# Substitutions in an antibody Fv against a Cro/Cl family regulator

An aspartate sits in a loop just past the end of a helix in the target, a Cro/Cl family transcriptional regulator from Enterobacterales. The binder was an antibody Fv. All structures and binding effects described here were predicted by computation, and none was measured at the bench.

Target sequence: MLKRDLISHFGTATAAAKALGVSKSTVSLWKEIVPWQYALLAEKQTDGALTFDSKSYDKTNESAA

Starting design: VH: QVQLVQSGAEVKKPGSSVKVSCKASGGTSTDYTIHWVRQAPGQGLEYLGYIYIGKGNTNYNEKFKGRVTITADKSTSTAYMELSSLRSEDTAVYYCARRESGYPGISLAYWGQGTMVTVSS VL: DVVMTQSPLSLPVTLGQPASISCRSSQSLLSYNGDNLLYWFQQRPGQSPRRLIYKASNRDSGVPDRFSGSGSGTDFTLKISRVEAEDVGVYYCMQGLFYPPTFGQGTKLEIK

The predicted pose of the binder on its target:
């Protein structure tokens, strides 16, 4: 899940952070990819409008929030 | 199959509030999104926002400037949309809608019958 | 917000003739998965909207095969190969990629 797609769905980084139960500063620290735990949460909370793609996380699983 | 049943028509005065209900039935999940869309008489469709029934998190269209509040009661599978500080231009049919699973994006597959809200002095 | 522009806004058609409705978005609707998140709805007089087409080109169940969707990126088309009397109503395109989802102005299809 790209951070830009998460932000586009919620409109702002602040709105995305609120939806995921984290601070805006936490979202700002993420690089291009949403951490896999929050990607799964976003997929559930958007009823699949945002999707988790396991291929994006084969190399980044150690970056848990 | 998924069915969405909305509350009945309402007539309101300017400056008041209205609360429309949407009861979802069918399907196998209790954790899904309910979306709200309105249509003024003879006009197009306008998106208001959604709620995720599970956690209760919402996302609103900024155009309503905090006048819309969407809530849910998970135990009854019912979503509510409240619009405050009503104006005559808020006269519209209000629809609830639901996604289907299986692909990304906001895809409004299932629609309620609509609720007419008339705002008149 | 992504602006959705439909053309024409009024579409009088002779029964049995084809009809074509254009929808243009101000931004590409192509998702990273390769799907165009563009939807077509039909609203018959006095009814709720009904989805006809999802992901630009896929017909919903129970939608007659005379309806077809095409296009990619910013330019999309809904075609009706042979217009029937039951096709009278307003047709909307909608994008579902960017928040908030936004609709075209609608195209009113009428029989001449």
């Amino acid at each position: 899940m790209l951070k830009r797609d998460l932000i586009s769905h919620f409109g702002t980084a602040t709105a995305a952070a609120k939806a995921l139960g984290v601070s805006k500063s936490t979202v700002s620290l993420w690089k291009e990819i949403v951490p896999w735990q929050y990607a799964l949460l976003a997929e559930k909370q958007t009823d699949g409008a945002l999707t988790f793609d396991s291929k994006s996380y084969d190399k980044t699983n150690e970056s848990a929030a | 199959q998924v069915q969405l049943v909305q509350s009945g028509a309402e007539v309101k005065k300017p400056g008041s509030s209205v609360k429309v209900s949407c009861k979802a039935s069918g399907g196998t999940s209790t954790d899904y999104t309910i979306h709200w869309v309105r249509q003024a008489p003879g006009q197009g469709l306008e998106y208001l926002g959604y709620i995720y029934i599970g956690k209760g998190n919402t996302n609103y269209n900024e155009k309503f400037k905090g006048r819309v509040t969407i809530t849910a009661d998970k135990s009854t599978s019912t979503a509510y949309m409240e619009l405050s500080s009503l104006r005559s231009e808020d006269t519209a049919v209000y629809y609830c809608a639901r996604r289907e699973s299986g692909y990304p994006g906001i895809s409004l597959a299932y629609w309620g019958q609509g609720t007419m809200v008339t705002v008149s002095s | 917000d992504v602006v959705m522009t439909q053309s024409p806004l009024s579409l009088p058609v002779t029964l049995g003739q084809p009809a074509s409705i254009s929808c243009r978005s101000s931004q590409s609707l192509l998702s990273y998965n390769g799907d165009n998140l563009l939807y077509w709805f039909q609203q018959r007089p006095g009814q709720s909207p009904r989805r006809l087409i999802y992901k630009a080109s896929n017909r919903d169940s129970g939608v007659p095969d005379r309806f077809s969707g095409s296009g990619s990126g910013t330019d999309f088309t809904l075609k009706i190969s042979r217009v029937e009397a039951e096709d009278v109503g307003v047709y909307y395109c909608m994008q579902g990629l960017f928040y908030p989802p936004t609709f075209g102005q609608g195209t009113k299809l009428e029989i001449k």

Numbering is sequential along each chain. Binder residues are marked heavy or light, and all others belong to the target.

1. Leucine in place of heavy Tyr50, glycine in place of heavy Asn59 and glutamine in place of heavy Arg99 ranked lower than the start, which remained the working design. Neither molecule docked convincingly, so contacts could not explain the difference.

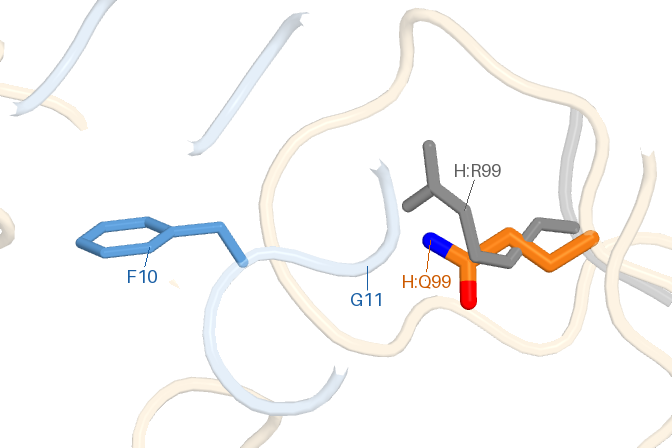
Glutamine (orange) in place of heavy Arg99 (gray), with target Phe10 and Gly11 in blue. In every panel, a dashed line is a polar contact in that particular model; the discussion ignores those that don't recur across predictions.

2. Asparagine in place of heavy Thr33, glutamate in place of heavy Tyr103 and lysine in place of heavy Pro104 ranked far higher, and all three were carried forward. A defined pose emerged. Heavy Asn33, in CDR-H1, hydrogen-bonded to Asp47 and the backbone of Lys44 and Gln45, and packed against Gln45 and Asp47. An amide suits a helix end, where backbone carbonyls lack their usual partners. In CDR-H3, heavy Lys104 lay against Gly48 and Thr51, while heavy Glu103 grazed Asp47. This candidate alone could not apportion the credit.

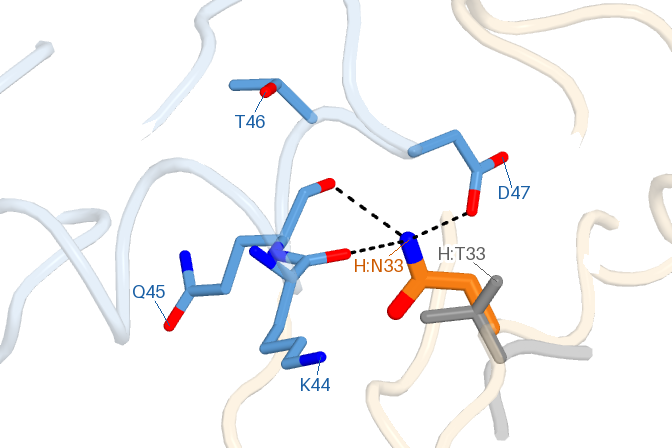
Asparagine in place of heavy Thr33, with target Lys44, Gln45, Thr46 and Asp47.

3. With arginine in place of light Asn33, serine in place of light Leu97 and histidine in place of light Phe98, the modelled interaction became much weaker. Light Phe98 had rested on Ser8, which the histidine only brushed. The serine kept the backbone hydrogen bond to His9, and both the arginine and light Tyr32 gained contact with Thr51. Lost aromatic packing may have outweighed those gains, though it was not tested separately.

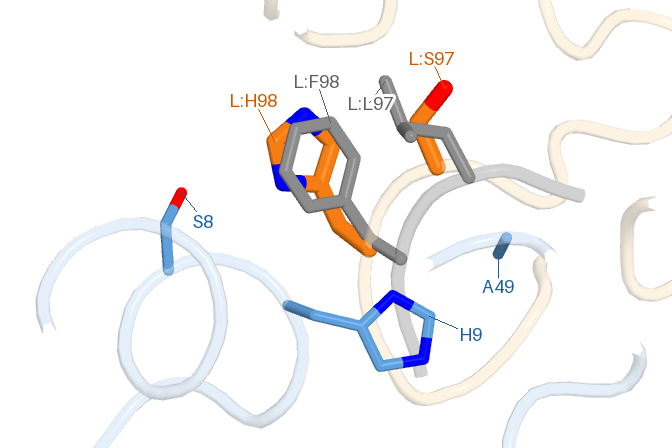
Histidine in place of light Phe98 and serine in place of light Leu97, with target Ser8, His9 and Ala49.

4. Methionine in place of heavy Tyr50 ranked far lower than the working design. This CDR-H2 tyrosine had both packed against Gln45 and hydrogen-bonded to it. Methionine offers neither ring nor hydroxyl, which probably explained why no reliable pose remained.

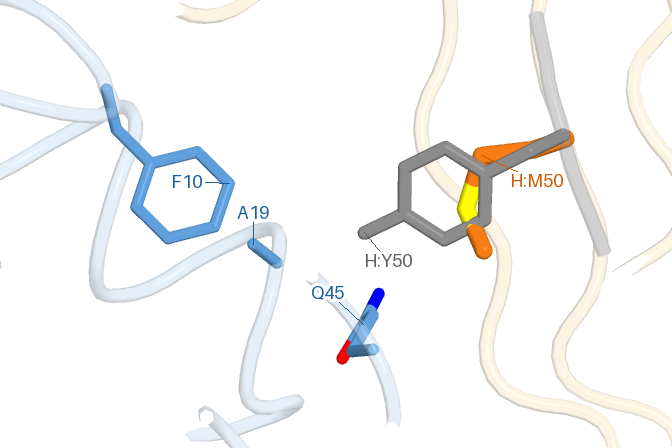
Methionine in place of heavy Tyr50, with target Phe10, Ala19 and Gln45.

5. Serine in place of heavy Thr28 left the ranking essentially unchanged and was not kept. Neither residue made lasting contact with the target from this part of CDR-H1.

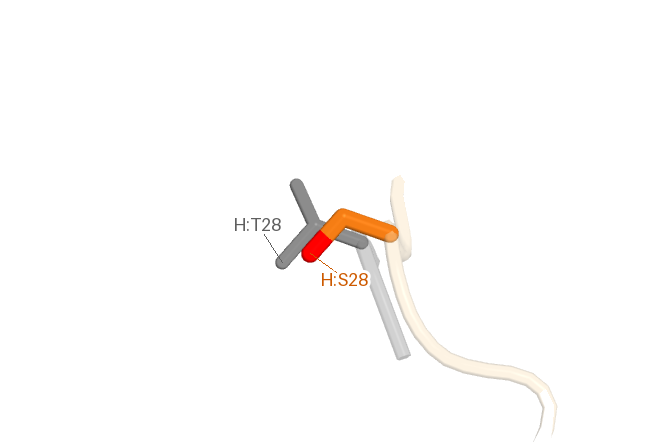
Serine in place of heavy Thr28, with no target residue near enough to draw.

6. Threonine in place of light Ser31 weakened the modelled interaction. Neither engaged the target steadily, but neighbouring light Tyr32 lost its packing against Asp5 and Leu50. The branched side chain may have shifted CDR-L1.

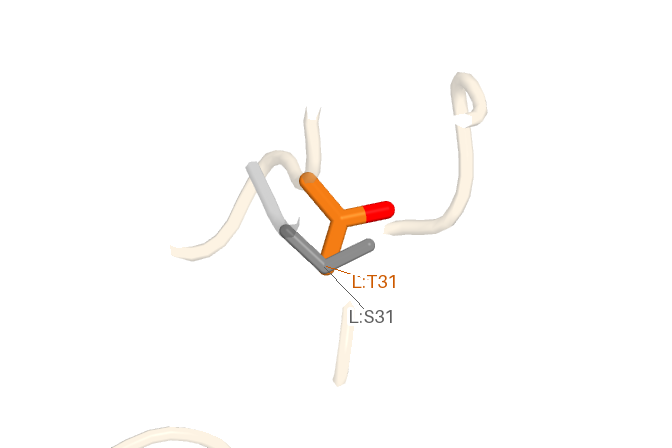
Threonine in place of light Ser31, with no target residue within drawing range.

7. A candidate with alanine in place of heavy Asn33, glutamine in place of heavy Arg99 and isoleucine in place of light Tyr99 ranked far lower. It removed the amide at the helix end, the charge that had formed a salt bridge with Asp47, and the ring that had covered His9 and Phe10. The pose became uncertain, and any of these losses could have contributed.

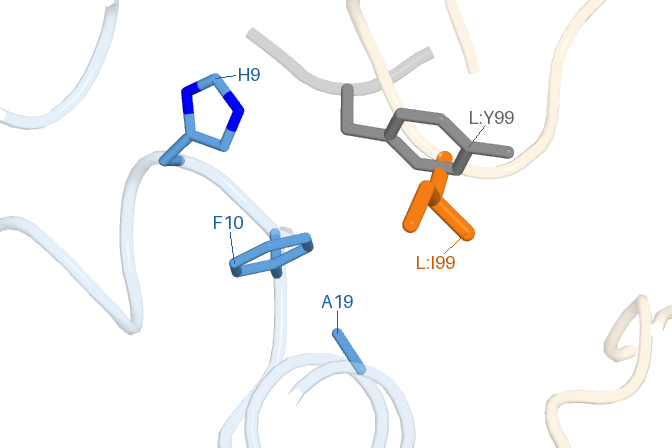
Isoleucine in place of light Tyr99, with target His9, Phe10 and Ala19.

8. Tyrosine in place of heavy Lys104, alanine in place of heavy Gly105 and isoleucine in place of light Tyr99 made the modelled interaction much weaker, leaving no dependable pose. The lysine had packed against Gly48 and Thr51, while heavy Gly105 and light Tyr99 had made main-chain hydrogen bonds with Asp47 and His9, respectively. Alanine may have strained a conformation that suited glycine, but its effect could not be separated from the others.

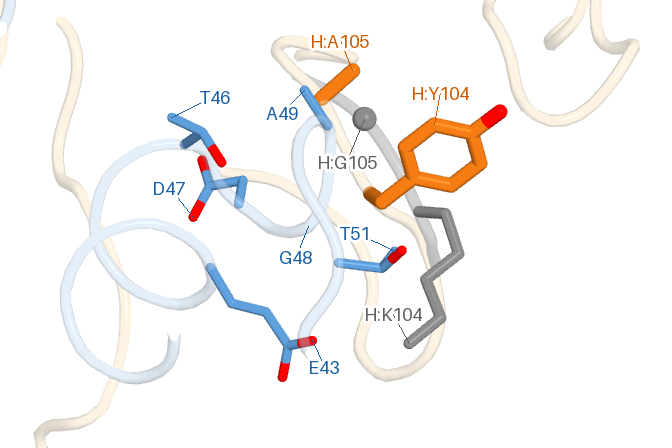
Tyrosine in place of heavy Lys104 and alanine in place of heavy Gly105, with target Asp47, Gly48, Thr51 and nearby residues.

9. Combining tyrosine in place of heavy Asn57, proline in place of light Tyr32 and isoleucine in place of light Asn33 lowered the ranking sharply. Heavy Asn57 had hydrogen-bonded to Gln45, light Tyr32 had leaned on Asp5 and Leu50, and light Asn33 had just reached Thr51. Disturbing both chains' footholds together plausibly accounted for the unresolved docking.

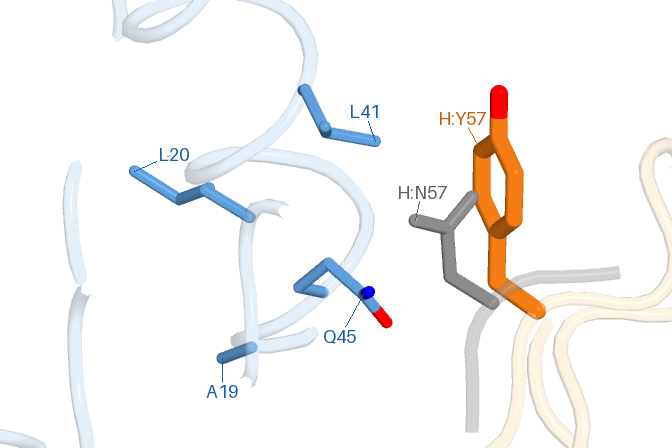
Tyrosine in place of heavy Asn57, with target Ala19, Leu20, Leu41 and Gln45.

10. Threonine in place of heavy Asn33, a return to the starting residue, ranked far lower. The defined pose vanished although heavy Glu103 and heavy Lys104 remained, so the earlier gain depended on the asparagine. Threonine's hydroxyl probably could not bridge the helix end and Asp47 as the longer amide had.

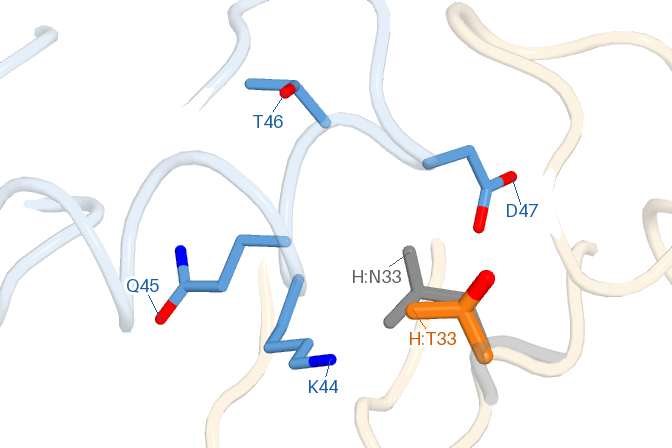
Threonine in place of heavy Asn33, overlaid on the earlier pose beside target Lys44 through Asp47.

11. Proline in place of heavy Ile106 made the modelled interaction much stronger, and this became the working design. The isoleucine had skimmed His9, Thr46 and Asp47, and the proline merely grazed Asp47. Next door, however, heavy Ser107 gained a hydrogen bond and packing with Asp47. Proline restricts the backbone, so it may have set CDR-H3 in a shape that presented the serine. The gain came despite losing the hydrogen bonds from heavy Gly105 to Asp47 and heavy Asn57 to Gln45, along with heavy Asn33's packing against Asp47.

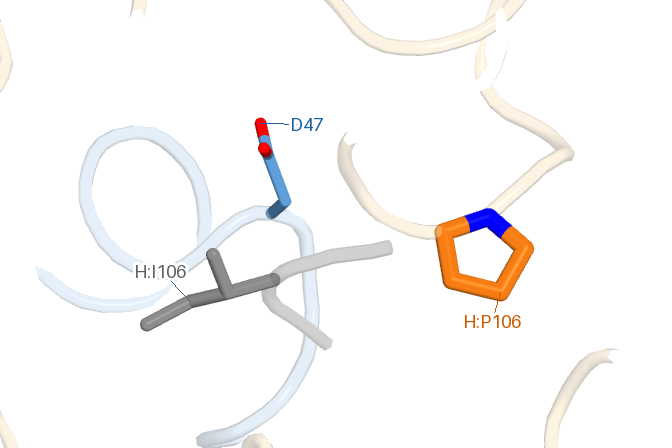
Proline in place of heavy Ile106, with the old binder overlaid on the new pose beside target Asp47.

12. Lysine in place of heavy Ser107 ranked lower than the new working design. It still lay against Asp47 but lost the hydrogen bond and formed no salt bridge. A short, well-placed hydroxyl apparently suited this carboxylate better than a long, flexible cation.

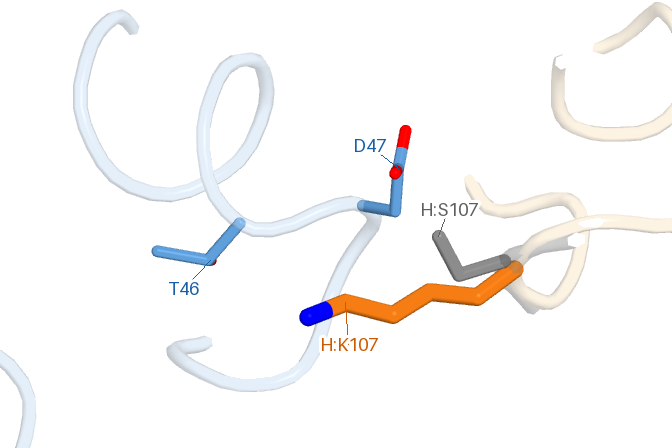
Lysine in place of heavy Ser107, with target Thr46 and Asp47.

13. With phenylalanine in place of heavy Tyr52, tyrosine in place of heavy Ser107 and serine in place of light Tyr99, the candidate ranked far lower. Heavy Phe52 and light Ser99 kept their predecessors' contacts, and some new ones appeared elsewhere. Heavy Tyr107, though, gave up Asp47 for a hydrogen bond to the Thr46 backbone. That exchange was a likely cause, although shrinking light Tyr99 may also have mattered.

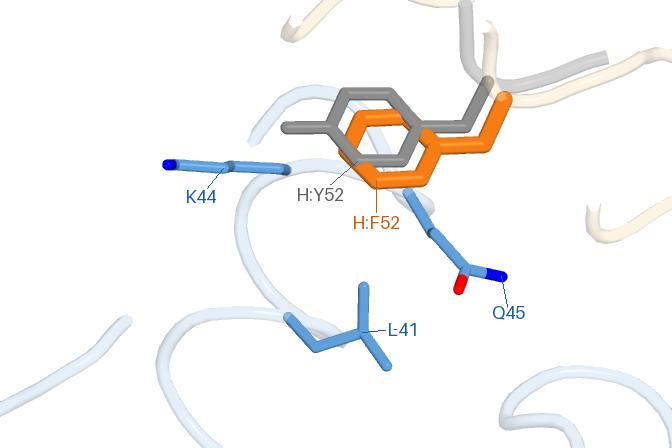
Phenylalanine in place of heavy Tyr52, with target Leu41, Lys44 and Gln45.

14. Threonine in place of heavy Asn33, now alongside heavy Pro106, again weakened the modelled interaction greatly. The hydrogen bonds to Lys44, Gln45 and Asp47 gave way to glancing contacts. The altered CDR-H3 evidently could not compensate for the missing amide.

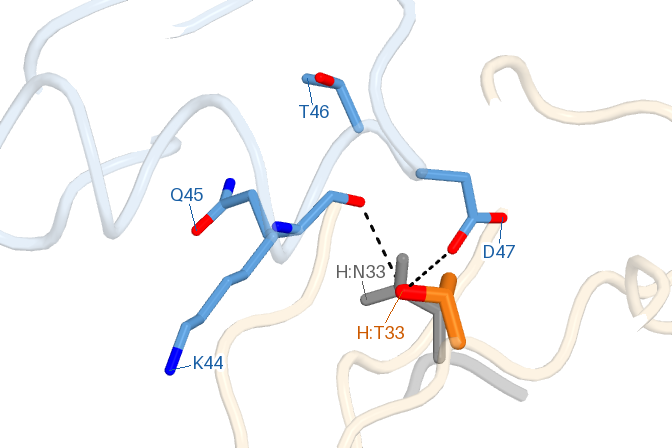
Threonine in place of heavy Asn33, with target Lys44, Gln45, Thr46 and Asp47.

15. Lysine in place of heavy Arg99 ranked lower. Both packed against Asp47, with no salt bridge in this background, but light Tyr99 lost its packing against His9. The broad guanidinium group may have helped position the surrounding loops in a way that charge alone could not.

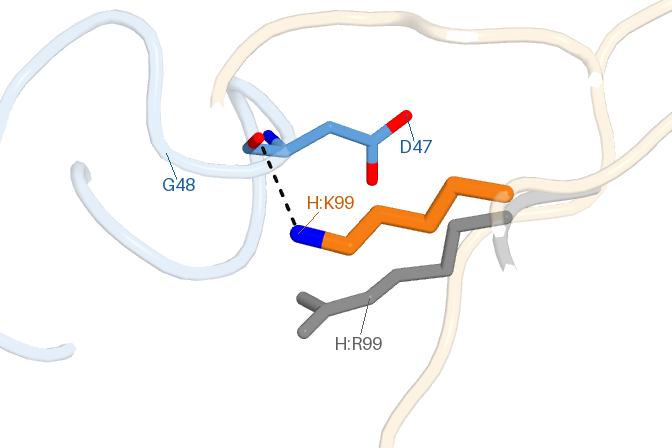
Lysine in place of heavy Arg99, with target Asp47 and Gly48.

16. Arginine in place of heavy Tyr52 gave a much weaker modelled interaction and no credible pose. The CDR-H2 ring had lain across Leu41, Lys44 and Gln45. Arginine probably fitted that helix face poorly and brought a positive charge close to Lys44.

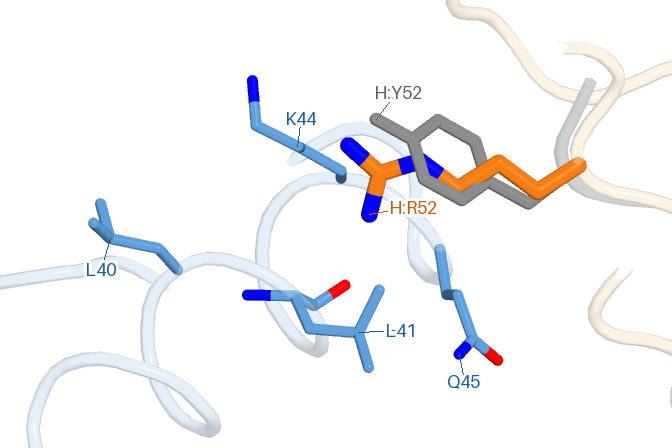
Arginine in place of heavy Tyr52, overlaid on the earlier pose beside target Leu40, Leu41, Lys44 and Gln45.

17. Phenylalanine in place of heavy Tyr52, this time alone, ranked about level and was not adopted. It covered the same residues, suggesting that the ring mattered more than the hydroxyl. Heavy Lys55, heavy Asn57 and light Tyr32 gained contacts, while heavy Tyr50 lost its packing against Gln45. The result pointed to the other substitutions as the source of the drop in candidate 13.

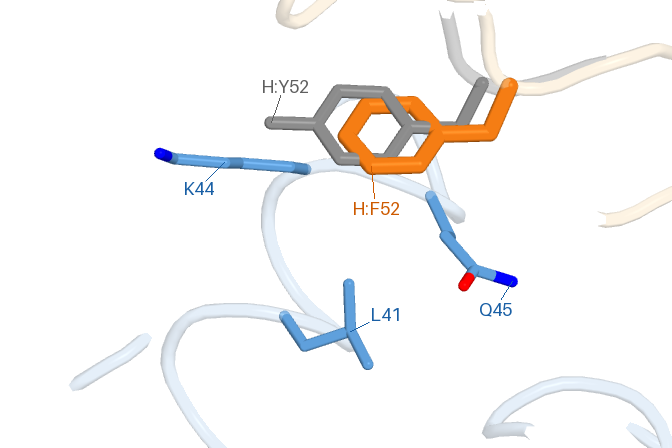
Phenylalanine in place of heavy Tyr52, beside target Leu41, Lys44 and Gln45.

Candidate 11 was the best overall, carrying Asn33, Glu103, Lys104 and Pro106 in the heavy chain and an unchanged light chain. It ranked far higher than the start, and its interface was predicted with moderate confidence.

Final design: VH: QVQLVQSGAEVKKPGSSVKVSCKASGGTSTDYNIHWVRQAPGQGLEYLGYIYIGKGNTNYNEKFKGRVTITADKSTSTAYMELSSLRSEDTAVYYCARRESGEKGPSLAYWGQGTMVTVSS VL: DVVMTQSPLSLPVTLGQPASISCRSSQSLLSYNGDNLLYWFQQRPGQSPRRLIYKASNRDSGVPDRFSGSGSGTDFTLKISRVEAEDVGVYYCMQGLFYPPTFGQGTKLEIK

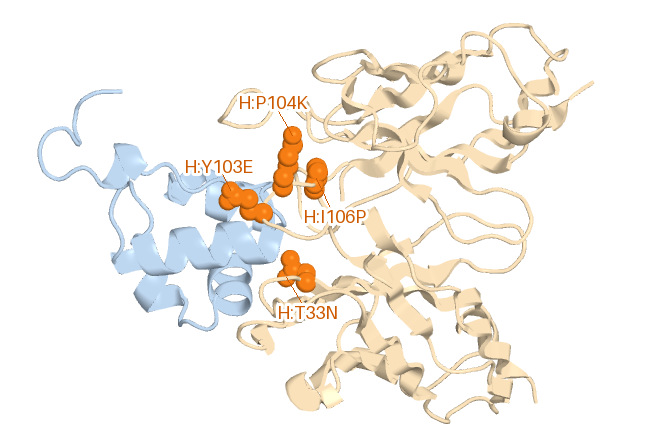
The final complex, with the target in pale blue, the binder in pale orange and side chains that differ from the start as orange spheres.

The predictions favored a binder that surrounded Asp47 and the preceding helix end with compact hydrogen-bonding groups. Heavy Asn33 had the clearest support, and heavy His35 and heavy Ser107 also bonded to the aspartate. Beside them, heavy Pro106 probably shaped the loop, and heavy Arg99 was preferred to lysine. Along the helix, the models favored aromatic rings: tyrosine at heavy 50 against Gln45, and tyrosine or phenylalanine at heavy 52. Heavy Asp31 added a salt bridge to Lys44, though it was never varied. Light Tyr32, light Leu97 and light Tyr99 held the patch formed by Asp5, His9 and Phe10, but were changed only in combinations.

The predictions disfavored threonine at heavy 33 or light 31, flexible side chains replacing the heavy-chain rings, and lysine at heavy 107, however attractive a positive charge beside Asp47 might seem.